The target is an S1 motif domain-containing protein from Actinomycetes.

Target sequence: MSRPEHSSHESNGAGWAEFVARHGVGDVVDGQVVSIVPFGAFVRIGDGVDGLAPKSHWQALPDLGSRIRVRIEAIDADNQRVALHPA

Starting minibinder sequence: SPKYKEYIGSAMWYIKLALEKSGQPKKAKKYVKLIKKIKKSEKKQKSLIALLGALFGKKITYKQLYKKLKELVKKANQ

A model of the two together, with the target as the first chain:
Amino acid sequence: MSRPEHSSHESNGAGWAEFVARHGVGDVVDGQVVSIVPFGAFVRIGDGVDGLAPKSHWQALPDLGSRIRVRIEAIDADNQRVALHPA
Amino acid sequence: SPKYKEYIGSAMWYIKLALEKSGQPKKAKKYVKLIKKIKKSEKKQKSLIALLGALFGKKITYKQLYKKLKELVKKANQ
């Protein structure tokens, strides 16, 4: 029943809490590319958790939907942001 | 859309981290301040995203980005 009202305004309920409980800076995780933007790729690395891998780390951005390995470079808990580097 | 604000926030944070790691925390604050101001203007968000793309694609330098951010702030304050 606690299926989200269509838009959790913080967008990171249980998924974010579980992510930060299990992971930290330096971890290598598998993720799926969920968005391509002009400055990089957003990679889903946990339920409701997306991080940014800037395109400066690649000669060419990965394809949308591809699975890639990424290293967690930094976590901003206040804004629920994760910085990623291709592993 | 609200996704653009999230994207910009993440890119801004990356710029902050990169400048701090290179020993330039005062410069990082200046970039963050300008980007936050532009981010508030919905019609400037696409232009901001394109500038960030040019930086991360190595088509412009940090110095060039700063100049363009200042220009964009002036337009956002109309």

Every structure described here, and every gain, loss or lack of effect, was computed rather than measured.

The first step was A11S, in the binder's first helix, and the model judged it less likely to bind than the starting design. A11 had rested against the ring of target F39, whereas the serine variant could not be placed on the target with any confidence. A hydroxyl is costly to bury against a nonpolar surface without a hydrogen-bond partner, which may have been the trouble, though there was no reliable structure to check that against. The starting design remained the parent sequence.

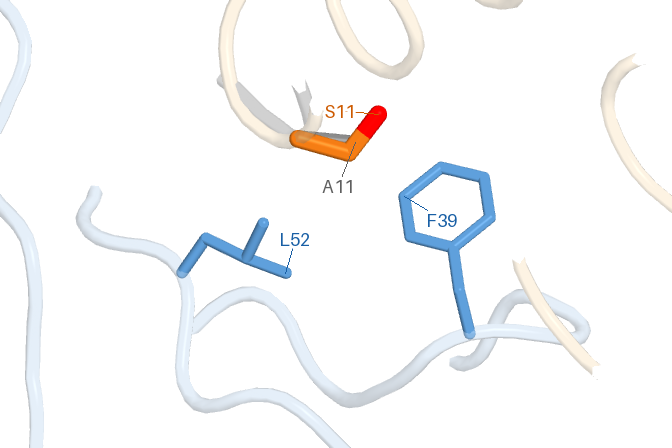
A11S is shown beside target F39 and L52, with the old side chain in gray, the new one in orange and the target's residues in blue. Throughout, dashed lines are the polar contacts of just the one model drawn; some don't hold up in repeat predictions, and the text doesn't count them.

One residue earlier in the helix, S10M left the predicted likelihood of binding about the same. The serine had touched target F42 and L52, and the longer methionine kept both while reaching G51 and R81 as well. The extra reach brought no clear benefit, perhaps because holding a flexible side chain still offset what it gained. The change was not kept.

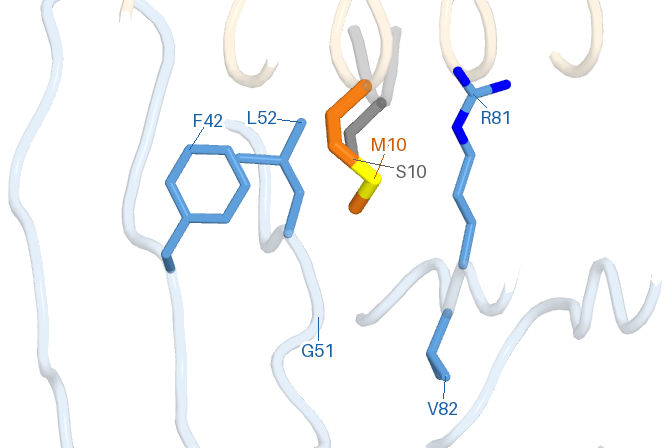
Binder S10M with target F42, G51, L52, R81 and V82.

Y7Q and S10F were then made together in the first helix, and the pair was more likely to bind, by the model. Y7 had hydrogen-bonded to target S35 and lain against V37, F39 and F42, of which the glutamine retained V37 and F39. The new F10 settled against target F42, L52 and R81. Elsewhere, binder P2 picked up target F42, and binder L52 lost touch with target F39. A rigid ring plausibly suited a site made of another ring, a leucine and the long side chain of an arginine, but this step alone could not divide the credit between the changes. Both went into the parent sequence.

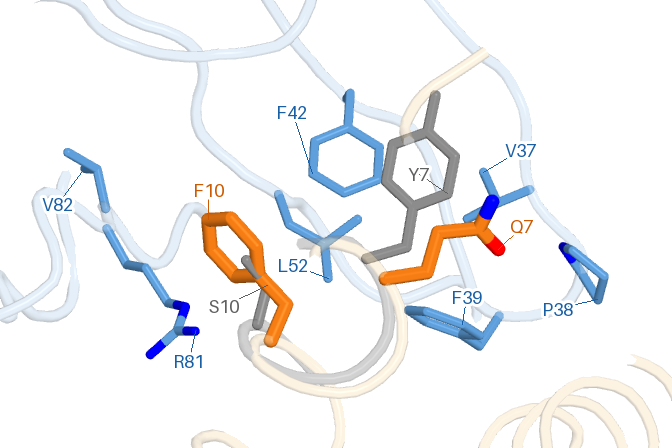
Binder Y7Q and S10F among target V37, P38, F39, F42, L52, R81 and V82.

With S47P, in the third helix, the model found binding about as likely as before. Neither serine nor proline made lasting contact with the target, although binder F10 gained target V82 and binder P2 let go of target F42. Proline often disrupts a helix, but this position appeared to tolerate it. The parent sequence kept its serine.

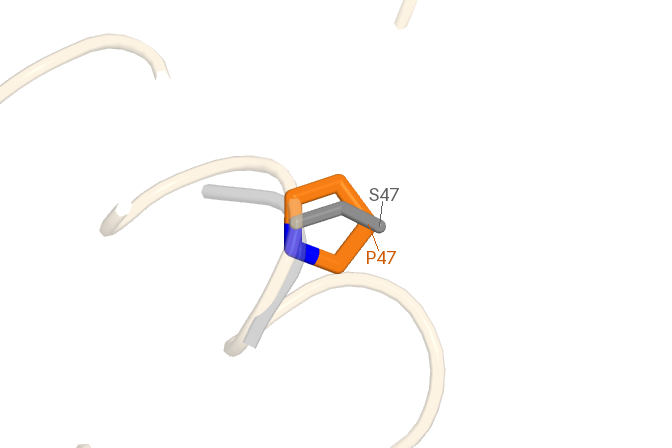
Binder S47P, with no target residue near enough to be drawn.

E6F, back in the first helix, made predicted binding less likely. The glutamate had only grazed target F42, and the phenylalanine packed against it properly. The backbone of binder G9 also gained a hydrogen bond to target R81 and binder F10 reached target V82, while binder P2 lost target F42. These contacts did not readily explain the decline. One possibility is that a largely exposed position was better served by a charged, helix-friendly residue than by a greasy ring. E6 stayed.

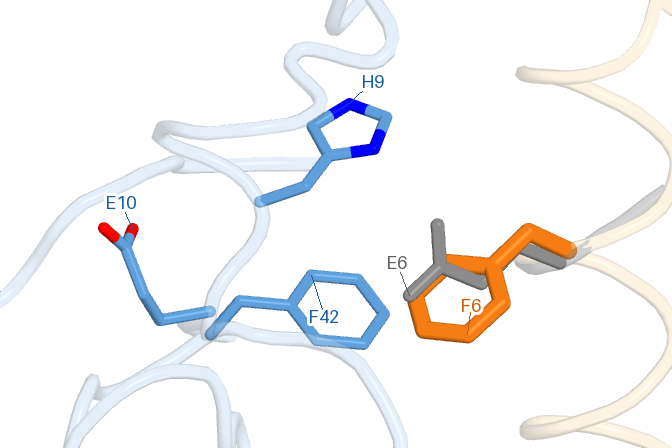
Binder E6F near target H9, E10 and F42.

The next step, W13I in the same helix, gave a design the model considered less likely to bind. The tryptophan had spread across target A74, I75, D76, R81, V82 and A83, a surface formed by β-strands, and isoleucine reached only D76 and R81. The backbone hydrogen bond from binder G53 to target K55 disappeared too, and binder K39 came close to the similarly charged target R81. A new salt bridge between binder K21 and target E73 did not rescue the variant. A short, branched side chain probably could not cover this patch as a flat ring did, and the change was dropped.

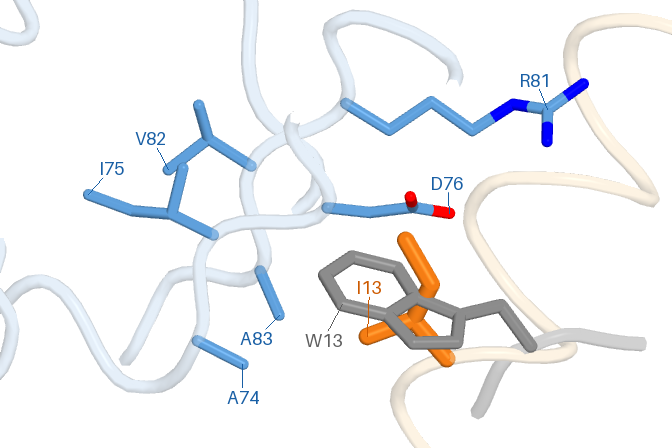
Binder W13I facing target A74, I75, D76, R81, V82 and A83.

After G53I, in the third helix, binding was far less likely according to the model. The glycine's backbone had hydrogen-bonded to target K55. Isoleucine lost that bond and leaned on target P38, which binder I49 no longer touched. This suggested that the helix ran close enough to the target for a bulky side chain to disturb its seating. The parent sequence was unchanged.

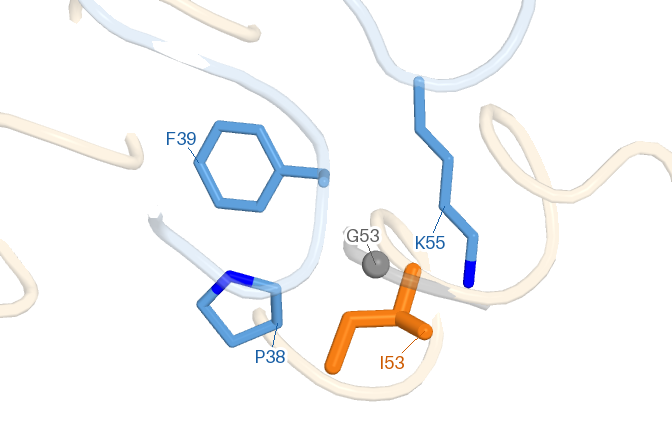
Binder G53I beside target P38, F39 and K55.

Y14K, in the first helix, was also far less likely to bind in the prediction. The tyrosine had packed against target L52, P54 and A83 while hydrogen-bonding to the backbone of target L52 and L84. Lysine still touched P54 and A83 and formed a salt bridge with target E73, but it gave up the backbone bonds and the contact with L52. A charge pair on a flexible chain seemed a poor substitute for a ring that both filled the site and positioned a polar group. Y14 was retained.

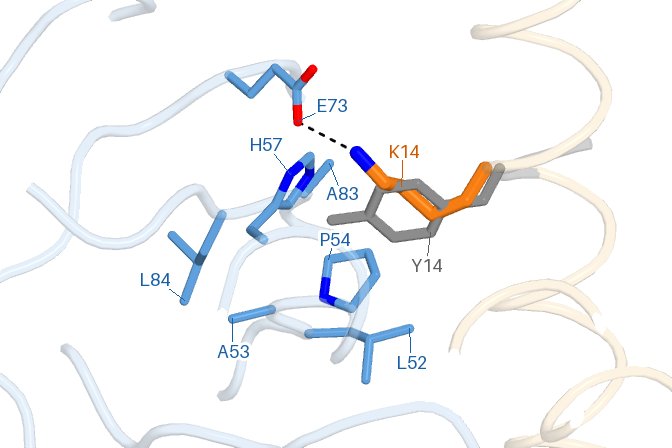
Binder Y14K with target L52, P54, H57, E73, A83 and L84.

M12A shortened a side chain in the first helix, and the model rated the result more likely to bind. Neither residue had a persistent contact with the target, so the effect was presumably indirect. Binder F10 gained target V82 and binder L52 returned to target F39, while binder P2 lost target F42. Alanine favors helices, and removing bulk may have let the binder's own helices settle differently against the target. The change joined Y7Q and S10F in the parent sequence.

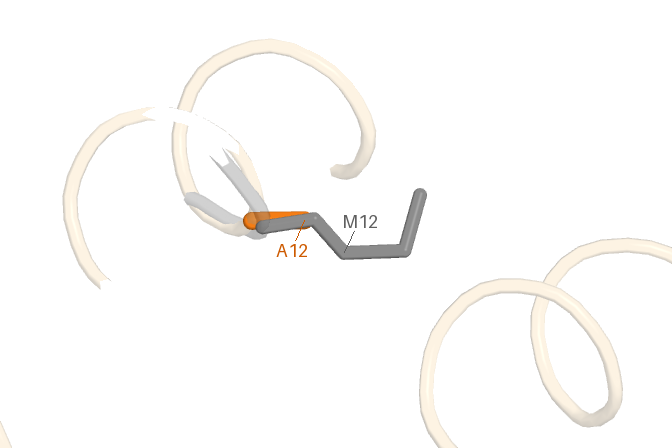
Binder M12A, which has no target residue close enough to show.

W13F followed and was more likely to bind than that new parent sequence, by the model. Phenylalanine kept the tryptophan's contacts with target A74, I75, D76, R81 and A83, giving up only V82. Further along the helix, binder L17 now touched target A74 and binder K21 paired with target E73. On the other hand, binder F10 lost target G51 and V82, and binder K39 approached target R81.

The same salt bridge had appeared with W13I, so it was unlikely to be the whole explanation. A reading that fitted both variants was that the patch called for a flat aromatic face, and that the smaller ring supplied one while letting the neighboring turns of helix come closer. W13F was carried forward.

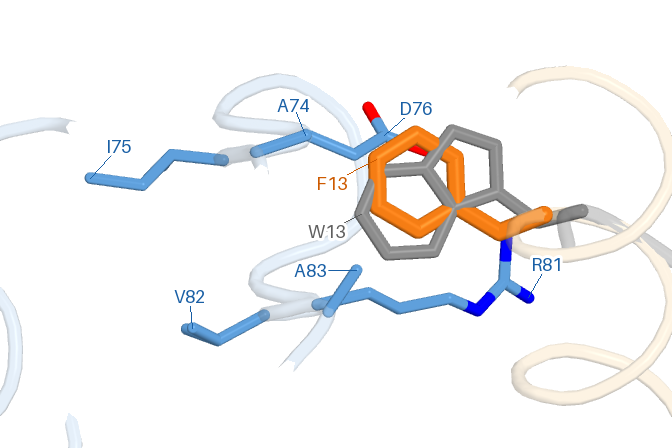
Binder W13F against target A74, I75, D76, R81, V82 and A83.

Y14F removed just a hydroxyl, and the modelled design became far less likely to bind. In the parent sequence at this point, Y14 lay against target P54, A83 and L84 and hydrogen-bonded to target H57 and the backbone of L84. Phenylalanine packed against target L52, P54 and A83 but could make neither bond. Binder F13 also lost target I75 and binder L52 lost target F39, although binder F10 gained target G51. Taken with Y14K, this implied that the site depended on the ring and its hydroxyl together. The tyrosine stayed.

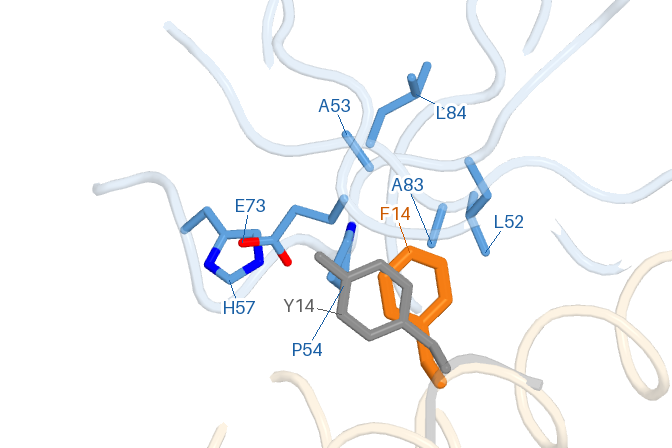
Binder Y14F surrounded by target L52, P54, H57, A83 and L84.

F10Y added a hydroxyl one turn away, and the model put it far below the parent sequence in likelihood of binding. Tyrosine kept the contacts with target F42, L52 and R81 and even added hydrogen bonds to the backbone of target D50 and V82. However, binder Y14 traded its bond to target H57 for one to the backbone of target L52, binder F13 lost target I75, and binder I49 lost target F39. Accommodating the hydroxyl may have shifted the binder enough to spoil the fit elsewhere, so new hydrogen bonds were not in themselves a sign of improvement. The change was discarded.

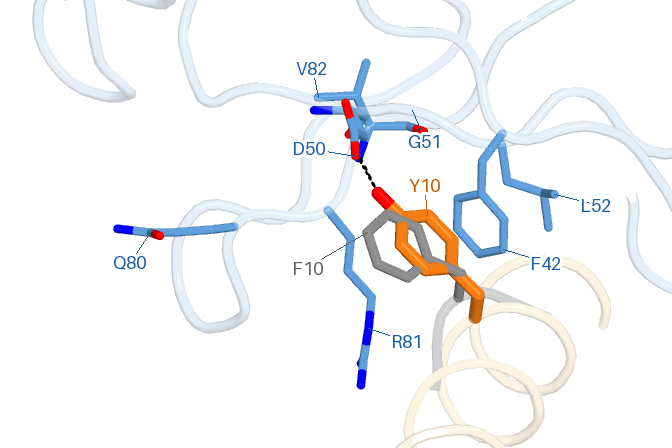
Binder F10Y with target F42, D50, G51, L52, R81 and V82.

At the same position, F10M was far less likely to bind as well, in the model's estimate. Methionine touched target F42, L52 and R81 just as phenylalanine had, yet binder F13 came away from target I75, and binder I49 and L52 both came away from target F39. Methionine had earlier been no better than serine here, so the shape and rigidity of the ring probably mattered more than hydrophobicity alone. This supported a real contribution from S10F in the earlier double change, while leaving that of Y7Q unknown. F10 was kept.

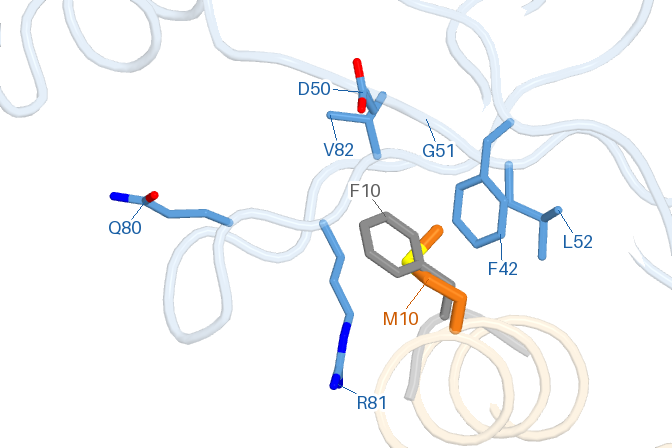
Binder F10M with target F42, D50, G51, L52, R81 and V82.

G53H returned to the third helix and made binding far less likely, by the model. In place of the glycine's backbone bond to target K55, histidine packed against target P38 and K55 and hydrogen-bonded to K55 and the backbone of P38. Meanwhile, binder Y14 lost its bond to target H57, and binder L52 lost target F39. A polar side chain had now fared badly here alongside a nonpolar one, which pointed to limited room as the likely cause. The parent sequence held on to its glycine.

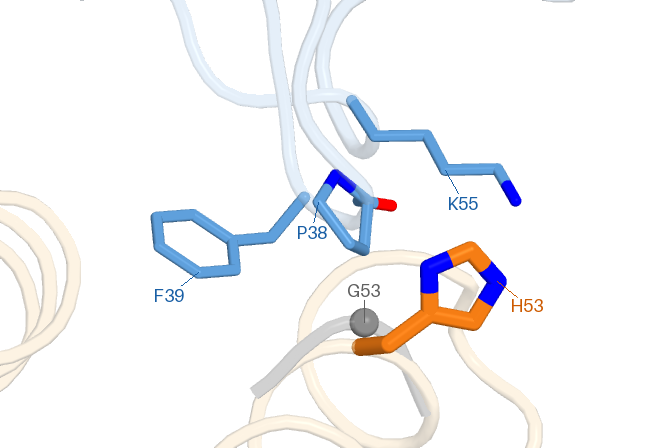
Binder G53H next to target P38, F39 and K55.

With L17I, in the first helix, the model found the design more likely to bind. Leucine and isoleucine both rested on target A74, and nothing else was gained or lost, so the contacts did not account for the difference. Branching nearer the backbone may simply have fitted better against the small alanine. The change became part of the parent sequence.

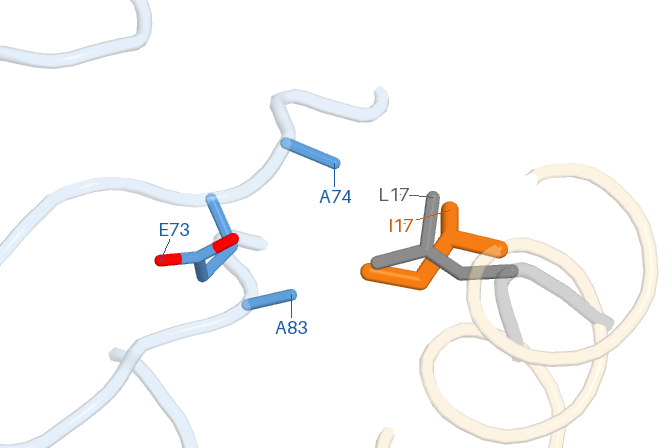
Binder L17I near target E73, A74 and A83.

Y66H, in the fourth helix, was neither clearly more nor clearly less likely to bind in the prediction. Neither side chain engaged the target steadily, and the interface contacts stayed as they were, as might be expected for a position away from the binding face. It was not adopted.

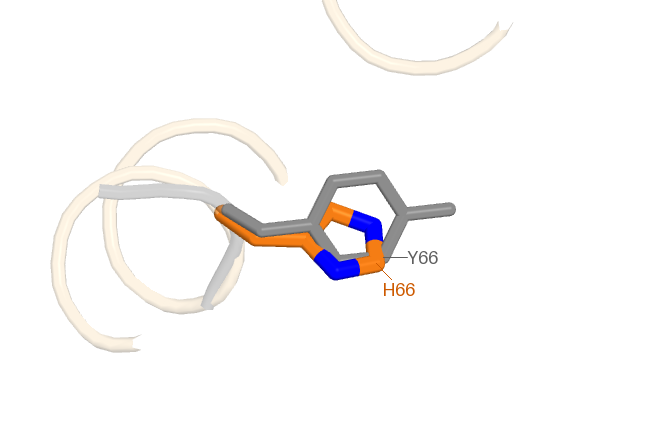
Binder Y66H, with no target residue within drawing range.

K36E and K37E together reversed neighboring charges in the second helix, leaving the modelled chance of binding essentially unchanged. Neither position had a stable target contact before or after, and the only difference at the interface was that binder Y14 stopped packing against target L84. Charge on this part of the binder appeared to matter little, and the parent sequence kept both lysines.

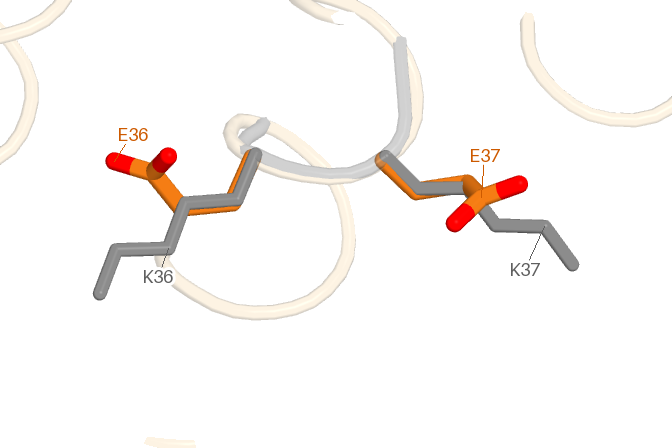
Binder K36E and K37E, with no target residue close enough to appear.

The best design overall carried Y7Q, S10F, M12A, W13F and L17I. By the model, it was far more likely to bind than the starting design, and its interface was predicted with confidence.

Final sequence: SPKYKEQIGFAAFYIKIALEKSGQPKKAKKYVKLIKKIKKSEKKQKSLIALLGALFGKKITYKQLYKKLKELVKKANQ

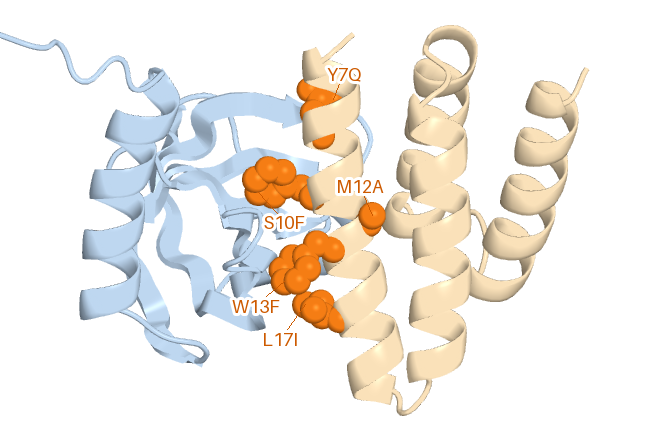
The whole final complex, with the target in pale blue, the binder in pale orange and the side chains that differ from the start as orange spheres.

For this target, the predictions favored a first helix presenting a closely fitted set of aromatic side chains. Binder position 10 did best with phenylalanine against target F42, L52 and R81, and position 13 with phenylalanine across target A74, I75, D76, R81 and A83. Position 14 called for tyrosine, packed against target P54 and A83 and hydrogen-bonded to target H57 and the backbone of L84. Around these, the model preferred alanine at binder position 11 against target F39 and isoleucine at 17 against target A74, along with alanine at 12, off the interface. Binder Q7 on target V37, F39 and F42, and the salt bridge from binder K21 to target E73, were present in the best design, but neither was tested alone.

The third helix supplied most of the remaining predicted interface. Binder I49, L52 and F56, which were never varied, gathered around target F39, and binder F56 and the nearby loop residue K58 hydrogen-bonded to target S56. Glycine was strongly favored at binder position 53 over the bulky residues tried there.

The predictions also argued against a hydroxyl at binder position 10 or 11, replacing the rings at 10, 13 or 14 with the nonaromatic side chains tried, removing the hydroxyl of Y14, and putting phenylalanine at 6. The changes at binder positions 36, 37, 47 and 66 made little difference. In general, the model favored side chains that let both binding helices sit well together over those that merely added contacts of their own.